# Fitting a nanobody to a CP4-like integrase, swap by swap

An arginine on a loop of the target sits at the center of this site, surrounded by residues from the nanobody's CDRs and framework. The target is a CP4-like integrase from Halomonas sp. BC04, possibly a single domain of it. All structures and effects described here are computational predictions, judged at the binding interface and not measured.

Target sequence: MPPPKKGGMNGGTTTCFPFGALMSHRQTNKLTATAVRNAKSRVRTFRLADGGGLYLEVTPSGGKYWRLKYRFHGKEKRLAIGVYGSKDGDVSLAQARDERDKANKLLAQGSDPSTVK

Starting nanobody: EVQLLESGGGLVQPGGSLRLSCAASGRTISSLDMAWFRQAPGKERELVSEIDRGGNTYYADSVKGRFTISRDNSKNTLYLQMNSLKPEDTAVYYCNALDRSGDYGYQYWGQGTLVTVSS

Modelled complex:
Amino acid sequence: MPPPKKGGMNGGTTTCFPFGALMSHRQTNKLTATAVRNAKSRVRTFRLADGGGLYLEVTPSGGKYWRLKYRFHGKEKRLAIGVYGSKDGDVSLAQARDERDKANKLLAQGSDPSTVK
Amino acid sequence: EVQLLESGGGLVQPGGSLRLSCAASGRTISSLDMAWFRQAPGKERELVSEIDRGGNTYYADSVKGRFTISRDNSKNTLYLQMNSLKPEDTAVYYCNALDRSGDYGYQYWGQGTLVTVSS
Repeated sequence: MPPPKKGGMNGGTTTCFPFGALMSHRQTNKLTATAVRNAKSRVRTFRLADGGGLYLEVTPSGGKYWRLKYRFHGKEKRLAIGVYGSKDGDVSLAQARDERDKANKLLAQGSDPSTVK
Repeated sequence: EVQLLESGGGLVQPGGSLRLSCAASGRTISSLDMAWFRQAPGKERELVSEIDRGGNTYYADSVKGRFTISRDNSKNTLYLQMNSLKPEDTAVYYCNALDRSGDYGYQYWGQGTLVTVSS
């Protein structure tokens, strides 16, 4: 298989991957604004992935939280990005994607996003 | 990739019954957490009932004892039996599937079926 290509105008999407006998790819920007807005609570917390480690966590109480799952020095970590919404201080889908891309660049440089964010 | 089609809505008098159906395609409902939501005019969509992959059920307090969620995996269909209907049950009822087979999932929505309970 050919190596994966970087996305073009895809909302700041990076990536992709190498690597070896390359079979794997990571799709990003999987969520739509409508899907995020319409996500509704269930009995248990659940998570909706956008890709690149970004996901929306939906809690039973109704909160929607952007988080980034990543690995650093062999440990899996999760960065809290913010609360989904449109009020001041809330984080839109587009803003969450910008934060994901910023964090993934720091990771590529060997920095832990949780310490420089 | 999961399509959901509700049916069974209609006009019914208070005290009456209806059975809603949600036919799923694209995936087997045995692998999904299935739910019914409803939205009355001017209100937010609210969870009515859920049946998870393991068969555990949940009901909102407003419908406990009157509504029963069930599924038929051989027909890939979710049901909501609604008894003792009240005017406040009037709403568009939506089928919802939550896929959480991995660490992350996706919600799928049907188009809704209208239930009107009028006195």

Residues are numbered sequentially along each chain, without an antibody numbering scheme. The central arginine is target R42. It forms a salt bridge with binder E50, while CDR3 runs along the nearby target strand carrying F46 to A49. Each variant is built on, and compared with, the best design so far, called the parent.

## N96W/G105W

In CDR3, binder N96 hydrogen-bonds to target R42, and G105 pairs backbone to backbone with target R47. In the N96W/G105W variant, the predicted interaction is greatly weakened. No reliable bound arrangement emerges. Tryptophan may crowd either position, but the pair cannot tell us which.

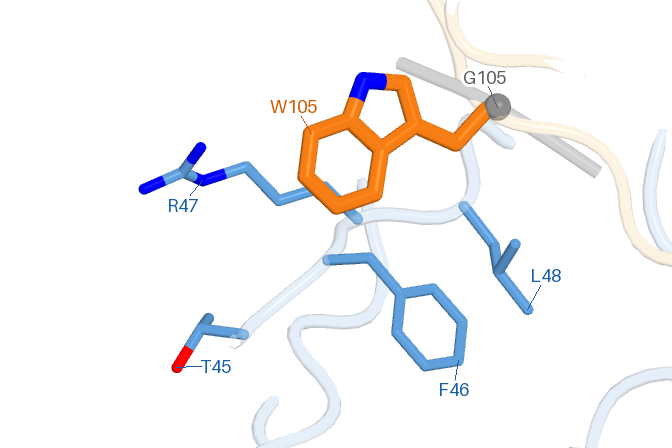
G105W laid onto the parent's pose near target F46 and R47, with the old side chain gray, the new one orange and the target's residues blue. The close-ups each come from a single predicted structure, whose polar contacts are dashed; the text follows the consensus of the predictions, so the two can differ.

## L98R/G105I

Binder L98, in CDR3, rests against target R42 and F46, and G105 makes its backbone bond to target R47. Carrying L98R/G105I, the binder is expected to attach far less firmly. The model cannot place it with confidence. A positive charge beside R42 is a plausible cause, as is branched isoleucine in place of flexible glycine.

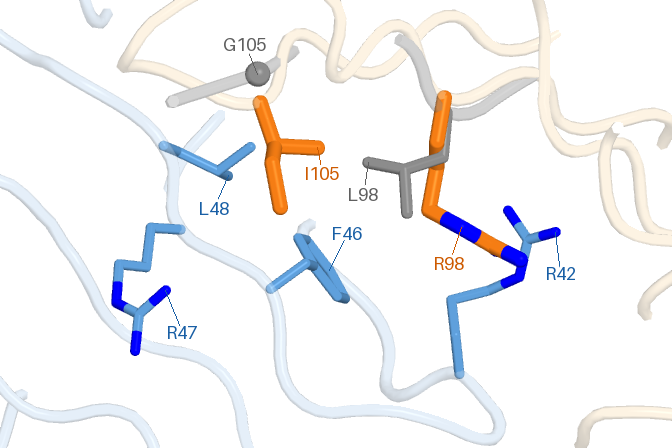
L98R/G105I laid onto the parent's pose near target R42, F46 and R47.

## Y104F

Binder Y104, in CDR3, lies against target R47, A49, Y55 and K69. Y104F is predicted to be indistinguishable from the parent. Phenylalanine touches the same residues, suggesting that the hydroxyl adds little here. The parent stays.

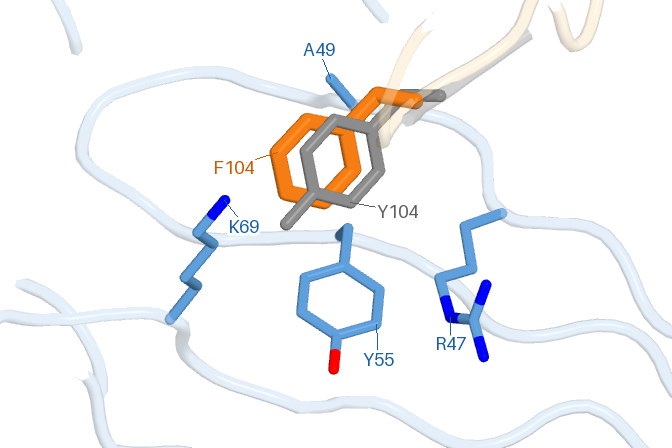
Y104F with target R47, A49, Y55 and K69.

## L98F/Y106D

Binder L98 contacts target R42 and F46, while Y106, also in CDR3, only grazes target L48. For this variant, the predicted affinity holds steady, and the parent stays. F98 keeps leucine's partners, so the position seems to accept another hydrophobic residue, and D106 makes no lasting contact. Binder D103 trades its salt bridge with target K69 for one with R47, and binder F37 and E50 lose their packing on R42.

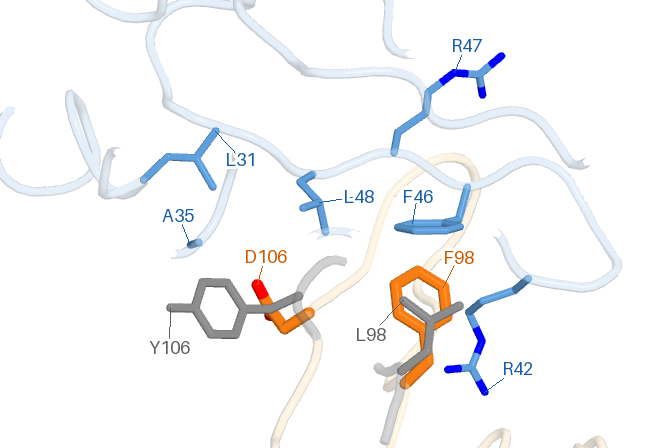
L98F/Y106D with target R42, F46 and L48.

## L32F/N56R

Neither binder L32 in CDR1 nor N56 in CDR2 touches the target consistently. In the L32F/N56R variant, the modelled interaction is preserved. F32 remains out of contact, and R56 approaches the like charge of target R44 without evident cost. Both positions appear peripheral, and neither swap is kept.

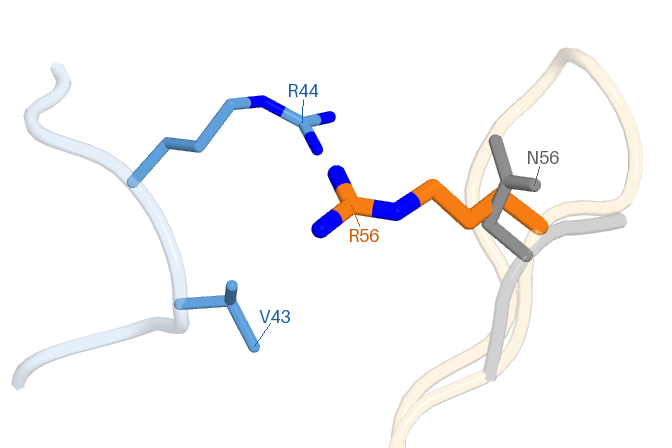
N56R near target V43 and R44.

## N96T

This swap changes only binder N96, a hydrogen-bond partner of target R42. Carrying N96T, the binder is predicted to attach much less firmly, and no dependable pose is found. Threonine is polar too, but it is shorter and branched. The site probably needs the reach and geometry of asparagine's amide oxygen to accept a bond from the arginine.

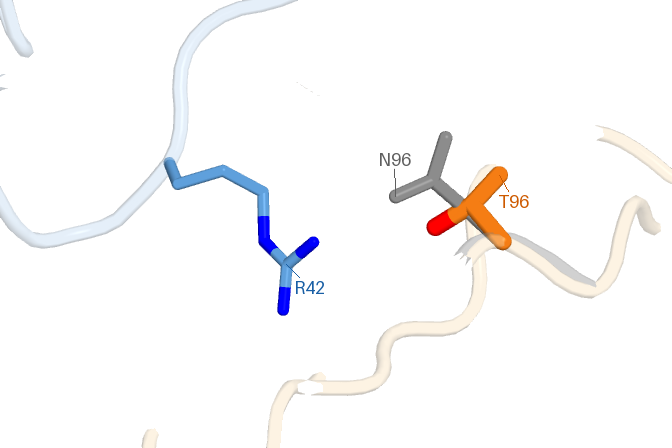
N96T laid onto the parent's pose beside target R42.

## A35E

Binder A35, in CDR1, lightly brushes target R42. A35E is flagged as probably looser than the parent, with no trustworthy pose. An acid near an arginine looks attractive, but glutamate may not fit the space alanine occupies, and binder E50 already supplies a countercharge.

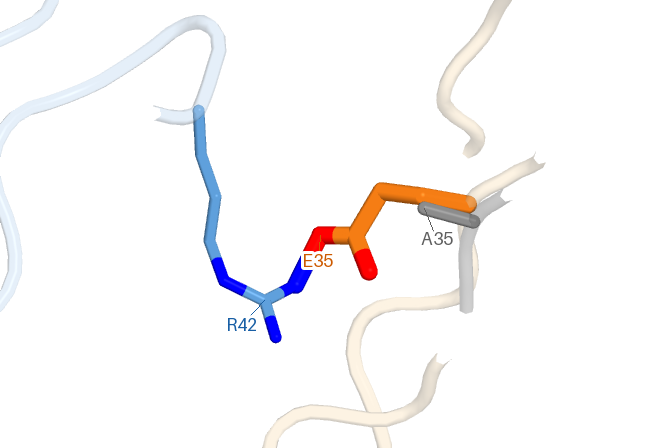
A35E beside target R42.

## D33E/G105M

Binder D33, in CDR1, bonds to target R42 through its backbone, and G105 pairs with the backbone of target R47. For D33E/G105M, the computed affinity is about unchanged, so the parent stays. Both backbone bonds survive, and M105 adds packing on target F46. Binder A35 also settles against R42, and D103 reaches target R78. Position 105 can therefore hold a side chain, at least a flexible, unbranched one.

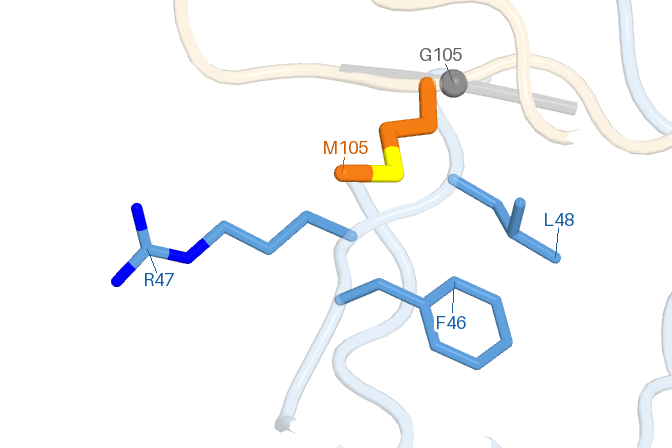
G105M with target F46, R47 and L48.

## Y104V

The ring of binder Y104 covers target R47, A49, Y55 and K69. In the Y104V variant, the predicted interaction is maintained, and the parent is retained. Valine keeps all but K69, and binder G105 gains a backbone bond to target A49. Meanwhile binder Q107 leaves target K40 and F46 for L48, and W109 leaves K40. These gains and losses may cancel, but a ring is evidently not essential.

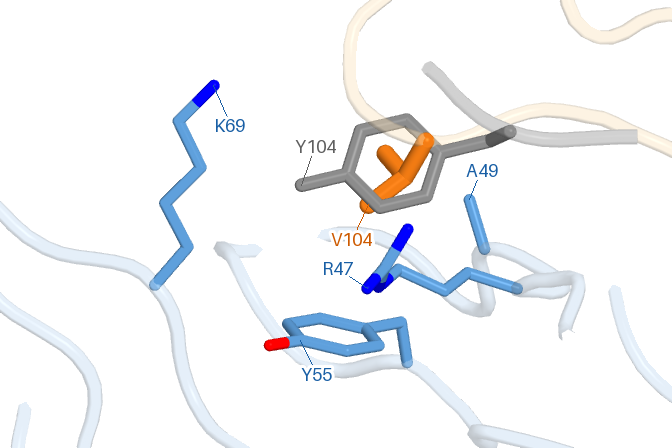
Y104V with target R47, A49, Y55 and K69.

## D33S

Binder D33 holds target R42 through its backbone alone. Carrying D33S, the binder is expected to attach more firmly. Serine keeps that bond and adds one from its hydroxyl to R42. Binder A35 now packs against the arginine, and R100 bonds to the backbone of target T45. A small, well-placed hydroxyl seems to serve R42 better than a nearby negative charge. This variant becomes the parent.

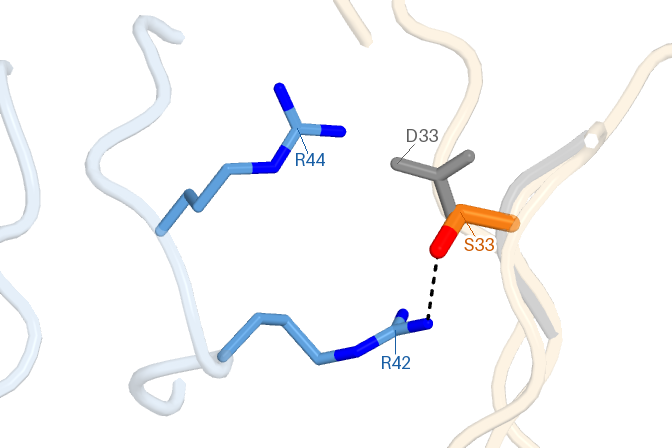
D33S with target R42 and R44.

## N96S/G105L

Binder N96 bonds to target R42, and G105 to the backbone of target R47. N96S/G105L is predicted to be far looser than the parent, and its placement is uncertain. Serine, like threonine, may be too short to stand in for asparagine. That could explain the whole loss, so the effect of leucine is unknown.

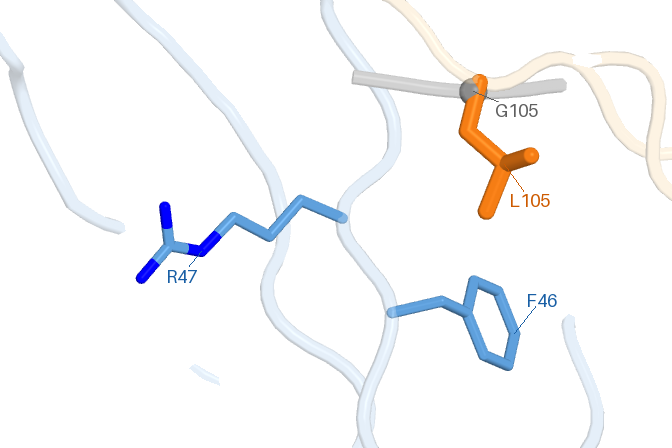
G105L laid onto the parent's pose near target F46 and R47.

## A97S/Y104D

In CDR3, binder A97 skims target R42, while Y104 lies on target R47, A49, Y55 and K69. For this variant, the predicted affinity declines. S97 remains a marginal contact, and D104 keeps only a faint touch on A49. Lost packing is the likelier cause, though it is not isolated: despite its basic residues, this patch seems to prefer a nonpolar surface.

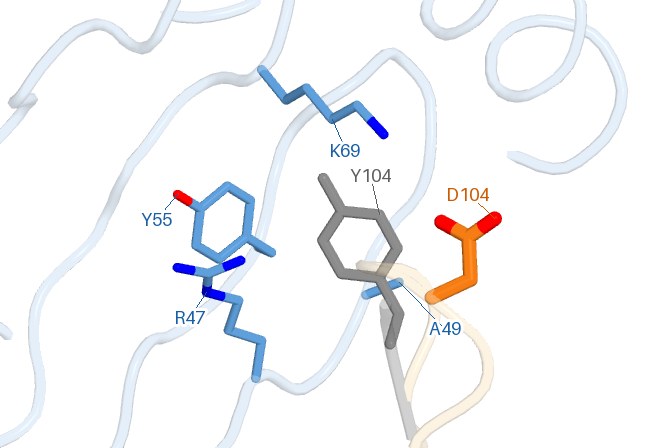
Y104D near target R47, A49, Y55 and K69.

## S33Q

Binder S33 bonds to target R42 through both backbone and hydroxyl. In the S33Q variant, the modelled interaction is weakened. Only the backbone bond remains, and binder A35 loses its packing on R42. Glutamine's polar group probably lies too far out to replace the hydroxyl.

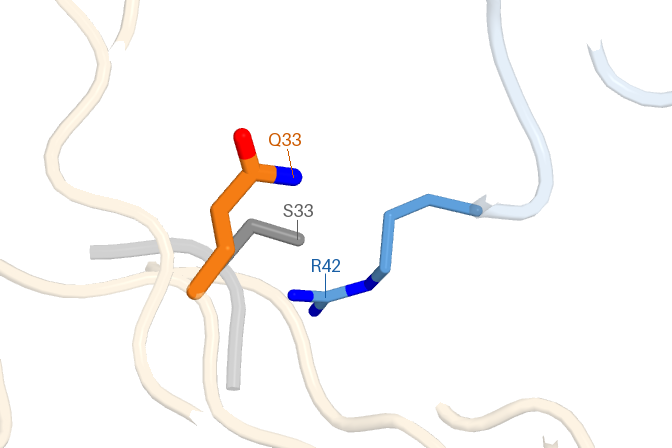
S33Q beside target R42.

## R100E/Q107R

In CDR3, binder R100 bonds to the backbone of target R44 and T45, despite R44's like charge. Binder Q107 bonds to the backbone of target K40 and rests on F46. Carrying R100E/Q107R, the binder is predicted to attach far less firmly, and no convincing pose results. Glutamate cannot donate arginine's hydrogen bonds, and R107 brings positive charge toward K40 and R42. Either could be responsible.

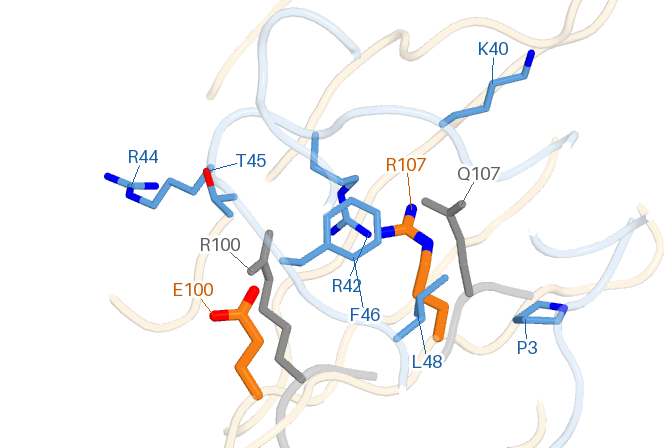
R100E/Q107R with target K40, R42, R44, T45 and F46.

## M34L/D103E

Binder M34, in CDR1, meets target R42 through its backbone, and D103, in CDR3, forms a salt bridge with target K69. M34L/D103E is flagged as probably tighter than the parent. L34 keeps the backbone bond, while E103 bridges to target R47, K69 and R78, although it also nears the acidic E76. Glutamate's longer reach into this basic cluster is a plausible explanation, but leucine may contribute. Both swaps pass into the new parent.

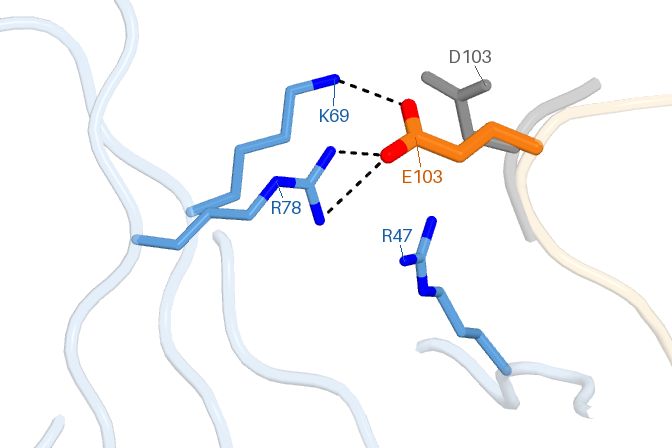
D103E with target R47, K69 and R78.

## L34Y/Y104F

Binder L34 makes the backbone bond to target R42, and Y104 now touches target R47, A49 and Y55. For L34Y/Y104F, the predicted affinity improves. Y34 keeps the same bond, and F104 regains contact with target K69. Y104F alone was neutral in an earlier parent, so the gain may come from Y34 or from the changed surroundings; the contacts do not settle it. This variant becomes the parent.

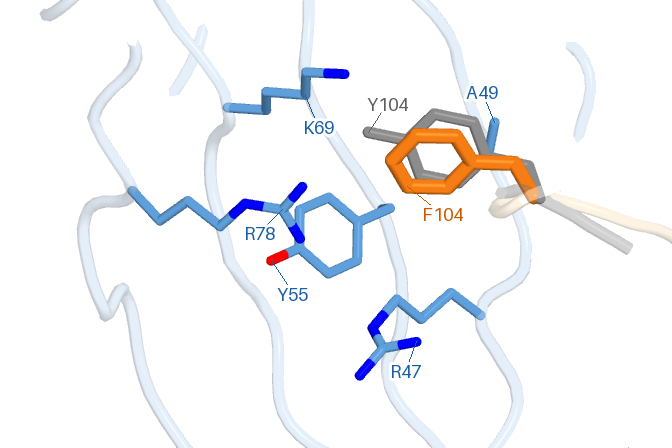
Y104F with target R47, A49, Y55, K69 and R78.

## S33G/F104L

Binder S33 hydrogen-bonds to target R42, and F104 spans target R47, A49, Y55 and K69. In the S33G/F104L variant, the computed interaction is sharply weakened. G33 loses its bonds to R42, L104 packs only on A49, and binder W109 loses a bond to the backbone of target N38. Since valine was tolerated at 104, the missing ring alone is a doubtful explanation. Glycine may also loosen CDR1.

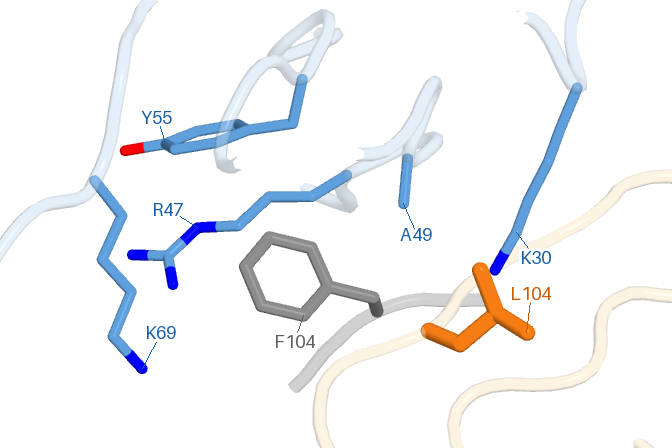
F104L near target R47, A49, Y55 and K69.

## S33Y/G105A

Binder S33 offers its hydroxyl and backbone to target R42, and G105 pairs with target R47. Carrying S33Y/G105A, the binder is expected to attach much less firmly. A105 keeps the backbone pairing and touches target F46, as methionine did. Y33 retains only its backbone bond, binder Y34 and A35 lose their hold on R42, and Q107 loses its bond to target K40. Tyrosine's bulk is the stronger suspect, although the swaps are not separated.

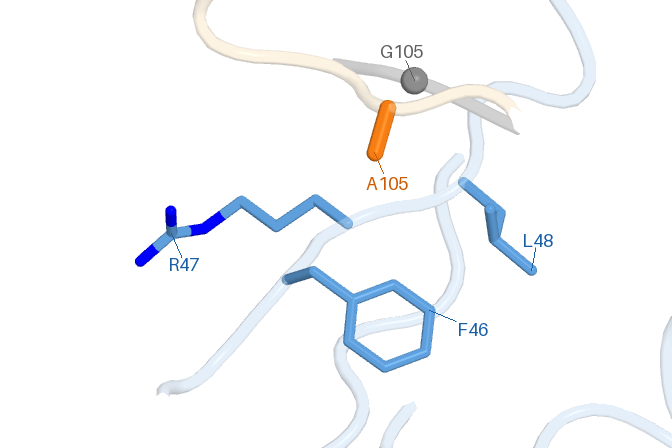
G105A with target F46, R47 and L48.

## Q107E

Binder Q107 bonds to the backbone of target K40 and lies against F46. Q107E is predicted to be far looser than the parent. E107 only brushes target A39, R42, F46 and L48, and binder S33 and Y34 lose their bonds to R42. Glutamine's amide can donate a hydrogen bond to a backbone carbonyl, whereas glutamate cannot. Losing that anchor probably shifts the wider interface.

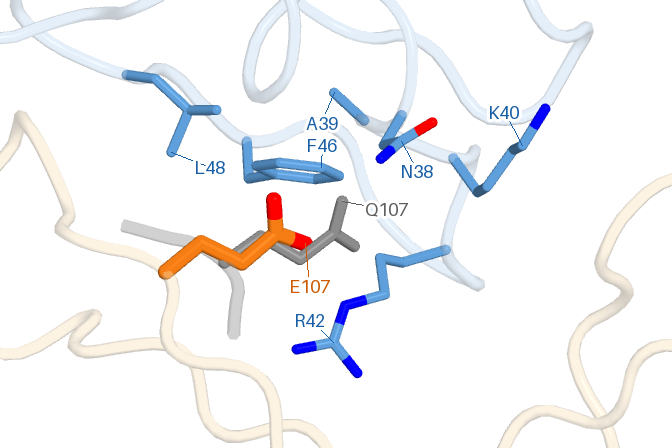
Q107E near target A39, K40, R42, F46 and L48.

## The final design

The best design carries D33S/M34Y/D103E/Y104F relative to the start. It is predicted to bind far better than the starting nanobody, with moderate confidence in the modelled interface.

Final nanobody: EVQLLESGGGLVQPGGSLRLSCAASGRTISSLSYAWFRQAPGKERELVSEIDRGGNTYYADSVKGRFTISRDNSKNTLYLQMNSLKPEDTAVYYCNALDRSGEFGYQYWGQGTLVTVSS

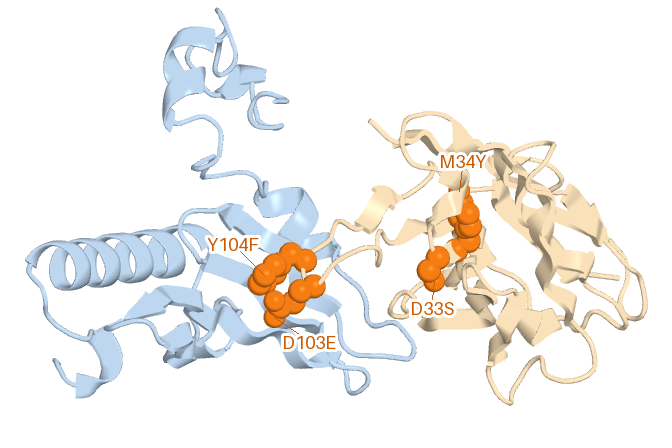
The final complex, with the target pale blue, the binder pale orange and the side chains that differ from the start as orange spheres.

## What this target wants

The predictions favor a close-fitting pocket around target R42. Binder S33 and N96 supply side-chain hydrogen bonds, E50 supplies the countercharge, and position 34 contributes its backbone. Small A35 and a hydrophobic residue at 98 line the pocket, along with framework F37 and L47.

Along the target strand, the models favor backbone pairing between binder 105 and target R47, a largely nonpolar side chain such as phenylalanine at 104, and glutamate at 103 reaching toward target K69 and R78. Binder Q107 anchors to the backbone of target K40, with W109 packed against that lysine.

The predictions argue against replacing N96 or Q107, lengthening S33, or putting an acid at 35 and probably at 104. Although the site is rich in positive charge, added acids are no general remedy: hydrogen-bond geometry and fit appear to matter more.